A helical minibinder against an Arthrobacter DUF559 protein

The binder covered a mostly helical surface of a DUF559 domain-containing protein from an unclassified Arthrobacter, where exposed hydrophobic side chains lay beside serines and basic residues. No experiment backs the structures or outcomes here; all were computed.

Target sequence: MAVINFASDLSGSAGESISRAKMFQFGFPAPVLQQPFVLRDRRKAKVDFWFEEQRVVGEFEGKGKYLRADGGAGLSIQQRVMKEKAREDQIRAQGVGFVRWEWDEMMNRQQFIHLLRRAGLPRK

Starting binder, 63 residues: MKEEDERRLARLIENFEEQLERFMREFEEARRTGKLEEVLRRFDRFVEKFEAYARYLERRIRQ

In silico complex, binder last:
Amino acid sequence: MAVINFASDLSGSAGESISRAKMFQFGFPAPVLQQPFVLRDRRKAKVDFWFEEQRVVGEFEGKGKYLRADGGAGLSIQQRVMKEKAREDQIRAQGVGFVRWEWDEMMNRQQFIHLLRRAGLPRK
Amino acid sequence: MKEEDERRLARLIENFEEQLERFMREFEEARRTGKLEEVLRRFDRFVEKFEAYARYLERRIRQ
């Protein structure tokens, strides 16, 4: 099971680090990292990037490019998709924007810039 | 000086992306050979060095 955990850790930390550096490189605002948001059940969900002035949440989705992880909780792929949509909906219900990207989107300079601008982030 | 640091940051990011692709291929091979721990340790150091250098350059550019 090290392969599943490894792929998850690899994608998350590396993708978050290079996403943050690219945001700086391309002139986007500096996000707050790992901002907690309160869900309907009063649990907290930490988001990768929080752009406070623009009220936009950003998240890197690195899972699935190398390995398809089931999350270690025994959930099916369909259950994970619905759980993530419910989480995203709960965060959006708090009046914030939400943008999500994967490796391919982040690695394409023009695509990543376009995606962040469409989410409402200003560029210097 | 800030322009030079900006170019260094751009090169750092490009180099990271190239090396990341090499790590991805190494992970695929290590799956078959059972040497994942070695690749994981090298990858952790690789990400740590990238983050440290990126933040150093960013700080200099802001000054």

The binder's two helices ran along the target from Val3 to Gln25, the first also reaching target Trp103 and Met107. Each candidate carried binder mutations made on the template, the best design up to that point.

1. The first candidate was p.Leu20Ala + p.Phe27Met + p.Glu37Leu. Leu20 had rested on target Trp103 and Phe27 on target Leu10, while Glu37 had no steady partner. It was flagged as probably tighter than the start and became the template. Ala20 lost steady contact and Met27 only grazed target Tyr66, but Leu37 met target Phe6, as did binder Asp44. Better cover for that exposed ring may have helped.

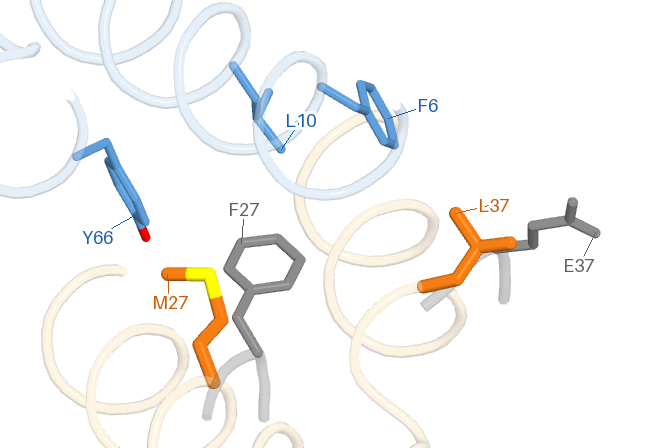
Close-up of p.Phe27Met + p.Glu37Leu with target Phe6, Leu10 and Tyr66; old side chains are gray, new ones orange and target residues blue. Only one of the repeated predictions is pictured each time, with dashes for its possible hydrogen bonds; the text goes by what most predictions agree on, which may be fewer bonds.

2. Next came p.Phe16Tyr + p.Met27Lys + p.Leu36Ile, at positions that had touched target Ile18, Tyr66 (faintly) and Val3, respectively. The prediction, in brief, was much worse. Tyr16 kept its contact and Lys27 hydrogen-bonded to target Ser11, but Ile36 barely reached the target, and packing on target Phe6, Leu10 and Trp103 thinned. The hydrogen bond probably could not repay those losses.

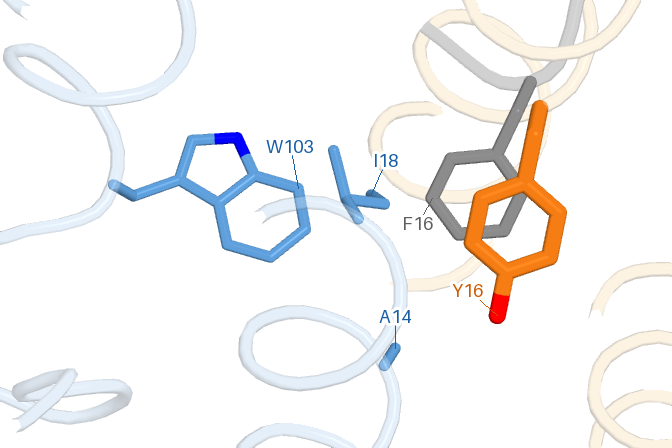
p.Phe16Tyr beside target Ala14, Ile18 and Trp103.

3. In p.Leu37Phe + p.Glu51Gln + p.Glu58Asp, Leu37 had covered target Phe6. Both glutamates had paired with target Arg20, Glu51 also bonding to target Ser17 and Glu58 lying on target Phe24. This binder was predicted to be far looser than the template. No reliable placement emerged; neutralizing one acid and shortening the other may have left the arginine poorly matched.

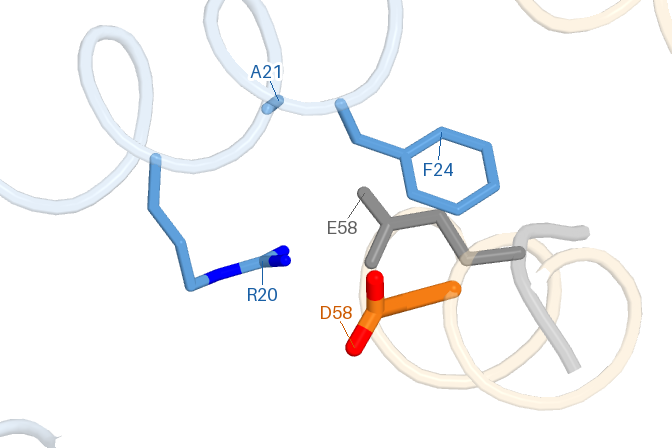
p.Glu58Asp, overlaid on the template's pose, with target Arg20, Ala21 and Phe24.

4. p.Arg41Glu + p.Phe50Leu + p.Glu51Gly altered a glancing contact with target Phe6, a ring over target Ser17, Ile18 and Ala21, and the acid serving target Ser17 and Arg20. The mutations rendered the modelled binder far less potent. Its position became uncertain. Glycine offers no side-chain hydrogen bond and destabilizes helices, which could have contributed.

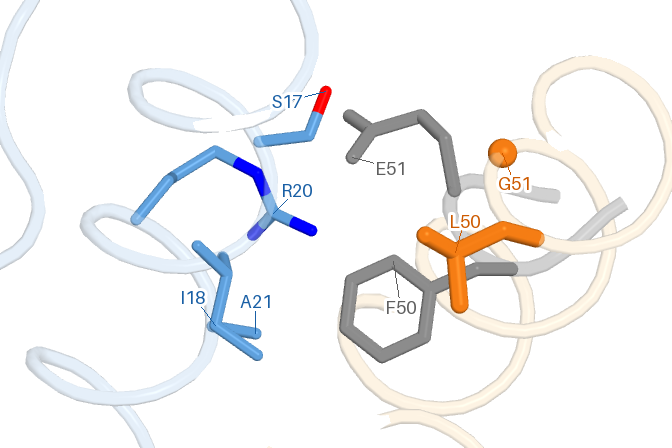
p.Phe50Leu + p.Glu51Gly, overlaid on the template's pose, with target Ser17, Ile18, Arg20 and Ala21.

5. For p.Phe43Leu + p.Glu58Gln + p.Ile61Met, the old residues had lain on target Leu10 and Ala14, on target Arg20 and Phe24, and on target Phe24, respectively. Against the template, the computed result was much worse. There was no trustworthy pose to inspect, though leucine might have underfilled the space above the small target alanine.

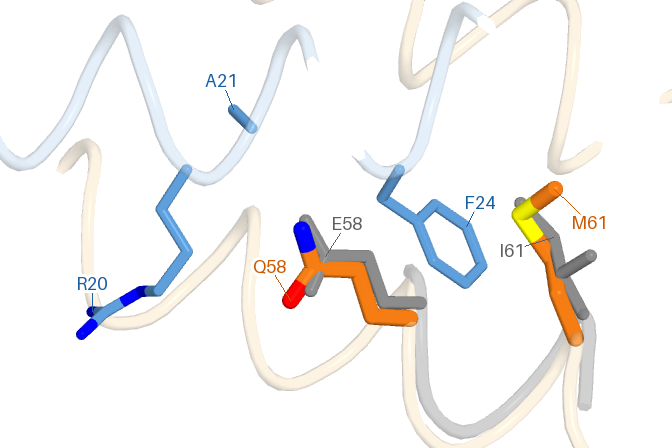
p.Glu58Gln + p.Ile61Met near target Arg20, Ala21 and Phe24.

6. p.Leu9Lys + p.Met24Gln + p.Arg31Lys replaced side chains that had packed against target Phe24 and Trp103 and brushed target Tyr66, respectively. With these in place, predicted binding was far weaker. The binder found no dependable position, plausibly because both aromatic partners of Leu9 and Met24 now faced polar groups.

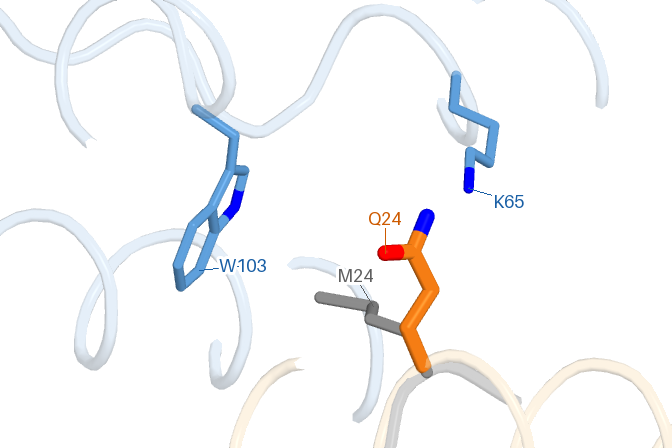
p.Met24Gln, overlaid on the template's pose, with target Lys65 and Trp103.

7. In p.Leu40Ala + p.Val47Lys + p.Glu51Asp, Leu40 had touched target Phe6, Ala7 and Leu10, Val47 target Ala14, and Glu51 target Ser17 and Arg20. The candidate was flagged as probably far tighter and became the template. Ala40 still met target Phe6 and Ala7. Lys47 lay along target Ser13 and Ala14 and joined Asp51 in hydrogen-bonding to target Ser17, although the salt bridge from position 51 was gone. Binder Phe16, Glu17 and Glu21 gained contacts too, while Leu37 left target Phe6. Less bulk at 40 and a long polar reach at 47 may have seated the helices better, but no mutation was tested alone.

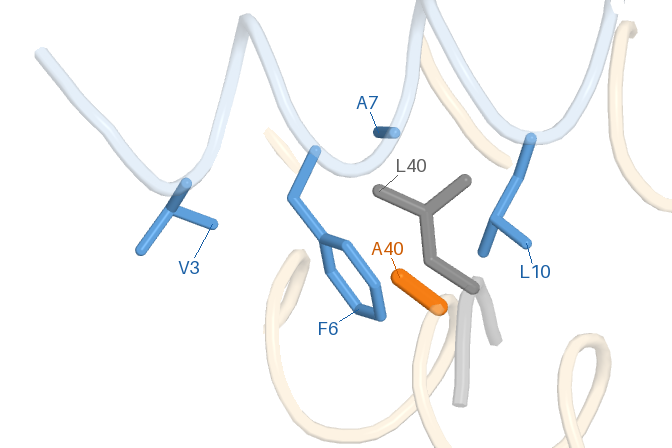
p.Leu40Ala facing target Val3, Phe6, Ala7 and Leu10.

8. p.Phe16Asp + p.Asp51Leu + p.Glu58Gln changed the ring over target Ala14 and Ile18, a hydrogen-bond partner of target Ser17, and the acid paired with target Arg20. I would sum up the prediction as much worse. No credible pose remained. Putting charge against a hydrophobic patch and leucine against a hydroxyl probably mismatched both sites.

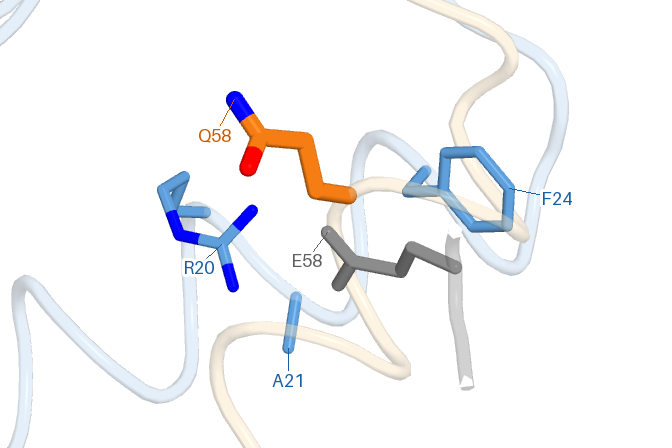
p.Glu58Gln, overlaid on the template's pose, with target Arg20, Ala21 and Phe24.

9. Before p.Ile13Tyr + p.Ala20Val + p.Glu58Gln, Ile13 had nestled against target Ala21, Lys22 and Gln25, Ala20 had come to touch target Trp103, and Glu58 had met target Arg20 and Phe24. The candidate was expected to be far looser. It could not be placed with confidence; the larger residues at 13 and 20 may have crowded the interface.

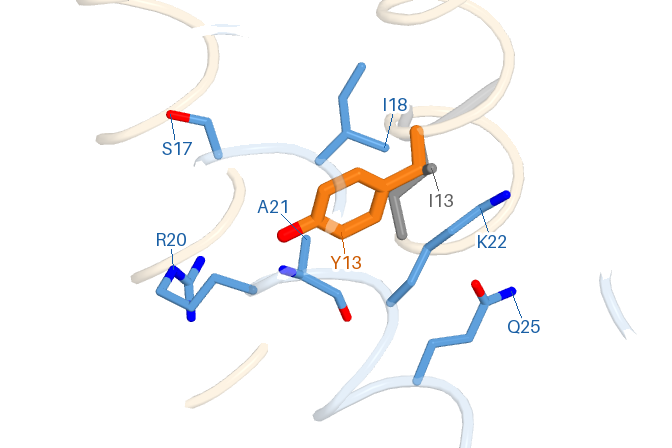
p.Ile13Tyr, overlaid on the template's pose, with target Ile18, Ala21, Lys22 and Gln25.

10. p.Phe43His + p.Asp44Glu + p.Lys47Glu involved residues lying on target Leu10 and Ala14, target Phe6 and Leu10, and target Ser13, Ala14 and Ser17, respectively. These left the binder far less potent in the prediction. Its pose was unresolved. A polar ring over the target leucine and an added acid near binder Asp51 were both plausible costs.

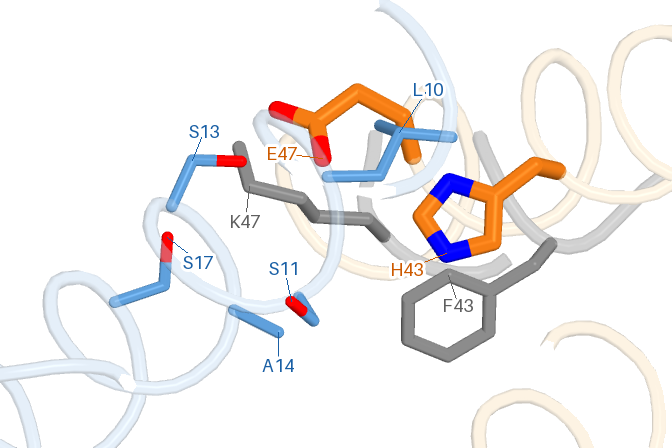
p.Lys47Glu + p.Phe43His, overlaid on the template's pose, with target Leu10, Ser13, Ala14 and Ser17.

11. In p.Glu17Leu + p.Phe23Met + p.Arg31Leu, Glu17 had paired with target Lys22 while touching target Ile18 and Met107. Phe23 had covered target Ala7, Leu10 and Ser11, and Arg31 target Ile4. Relative to the template, it was modelled as much worse. No convincing complex appeared, perhaps because both a charge pair and a broad ring were removed.

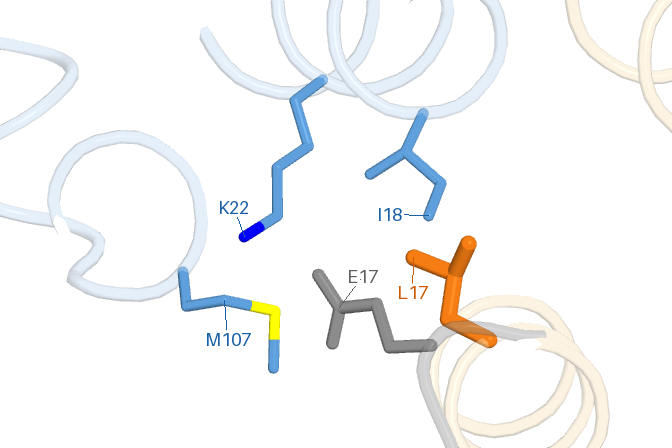
p.Glu17Leu, overlaid on the template's pose, with target Ile18, Lys22 and Met107.

12. p.Glu21Arg + p.Arg41Gln + p.Ile61Val changed residues that had touched target Trp103, Phe6 (lightly) and Phe24, respectively. With them in place, predicted binding was about the same, and the template stayed. Arg21 moved to target Met107, while Gln41 and Val61 kept the old partners, suggesting that these were forgiving positions.

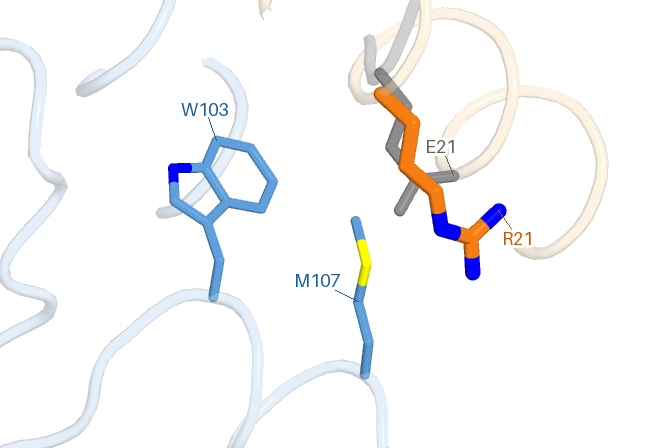
p.Glu21Arg beside target Trp103 and Met107.

13. Ahead of p.Met27Ile + p.Lys47Gly + p.Arg62Met, Met27 had sat on target Ala7, Lys47 on target Ser13, Ala14 and Ser17, and Arg62 on target Phe24. This one was flagged as probably far looser. The binder shifted; Met62 held its contact, but Ile27 and Gly47 only skimmed the surface. Losing the lysine's packing and hydrogen bond likely contributed.

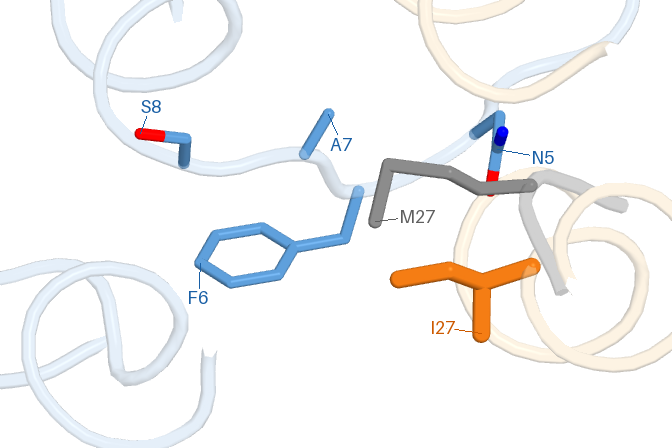
p.Met27Ile near target Asn5, Phe6, Ala7 and Ser8.

14. p.Glu21Ile + p.Met27Tyr + p.Lys47Thr replaced partners of target Trp103, of target Ala7, and of target Ser13, Ala14 and Ser17. The short version of the prediction was far worse. Ile21 grazed target Met107, and Thr47 kept only target Ala14. Tyr27 took target Ala7 and Leu10, apparently displacing binder Phe23. Asp51 gained a salt bridge to target Arg20, seemingly too little compensation.

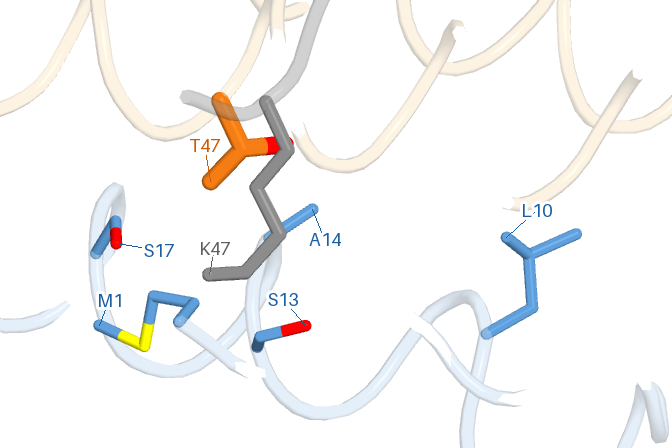
p.Lys47Thr with target Leu10, Ser13, Ala14 and Ser17.

15. In p.Met24Leu + p.Arg55Asp + p.Glu58Met, Met24 had touched target Ser11 and Trp103. Arg55 had sat near the like charge of target Arg20, and Glu58 had paired with that arginine while touching target Phe24. The binder was predicted to be on par with the template, which stayed. Leu24 and Met58 kept the aromatic contacts, and Asp55 took over the salt bridge, so relocating the acid may have balanced its loss.

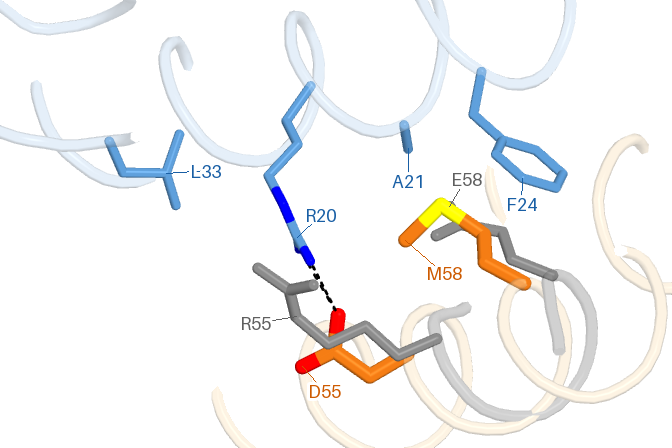
p.Glu58Met + p.Arg55Asp with target Arg20, Ala21, Phe24 and Leu33.

16. p.Glu17Asn + p.Arg41Lys + p.Phe50Leu altered the acid paired with target Lys22, a slight contact with target Phe6, and the ring on target Ser17 and Ala21. They made the modelled binder far less potent. Its placement was unreliable. Since position 41 had tolerated glutamine, I suspected the other mutations more.

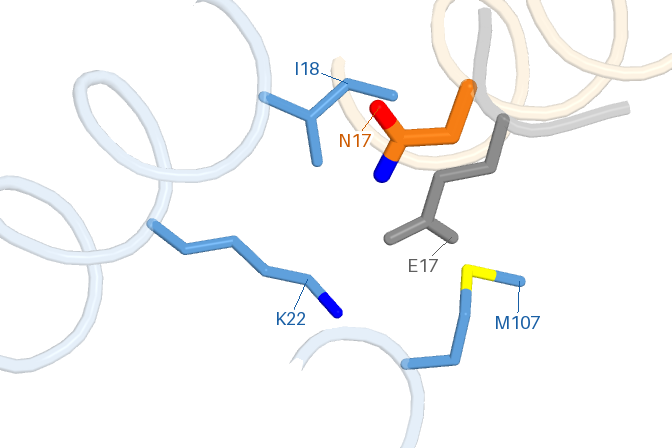
p.Glu17Asn, overlaid on the template's pose, with target Ile18, Lys22 and Met107.

17. In p.Glu17Asn + p.Ile61Val + p.Arg62Gly, Glu17 had met target Ile18, Lys22 and Met107, and the other residues target Phe24. Compared with the template, the computed outcome was much worse. Asn17 retained only target Met107; Val61 stayed on the target's ring, which Gly62 scarcely reached. Val61 had been tolerated earlier, pointing to the lost salt bridge, the glycine, or both.

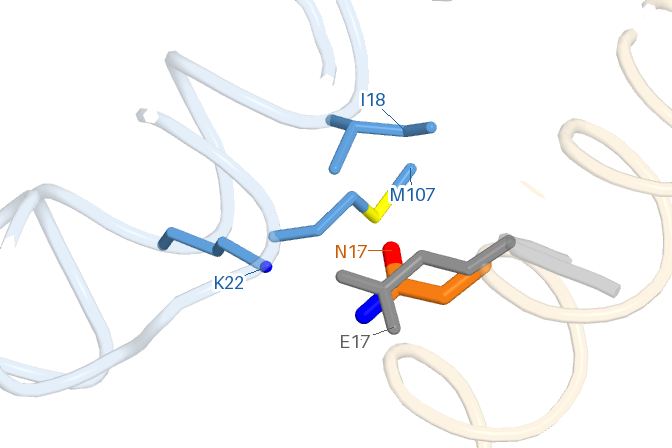
p.Glu17Asn near target Ile18, Lys22 and Met107.

The best design was candidate 7, carrying p.Leu20Ala + p.Phe27Met + p.Glu37Leu + p.Leu40Ala + p.Val47Lys + p.Glu51Asp. It was predicted to bind far better than the start, with a confidently modelled interface.

Final sequence: MKEEDERRLARLIENFEEQAERFMREMEEARRTGKLLEVARRFDRFKEKFDAYARYLERRIRQ

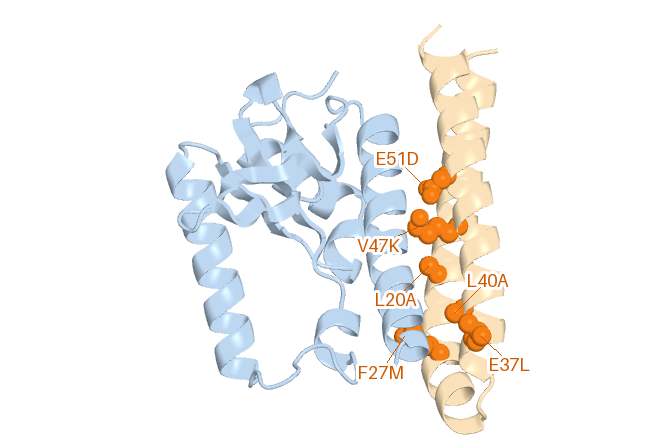
The whole final complex, target pale blue and binder pale orange, with side chains that differ from the start as orange spheres.

Because mutations always came in groups, what this target wants remained an inference. The predictions favored binder phenylalanines at 16, 23, 43 and 50, spread over target Ala7, Leu10, Ala14, Ile18 and Ala21, with small alanines at 20 and 40 and flexible methionine at 27. They favored aliphatic residues at binder 9, 13, 24, 36 and 61, particularly against target Phe24 and Trp103. The preferred polar partners were binder Lys47 and Asp51 for target Ser17, binder Glu17 for target Lys22, and an acid at binder 58 or 55 for target Arg20. Binder positions 21 and 41 allowed some variation. The predictions argued against replacing the phenylalanines, putting polar groups on the hydrophobic patches, shortening Lys47, introducing glycine, or removing an interface acid without supplying another.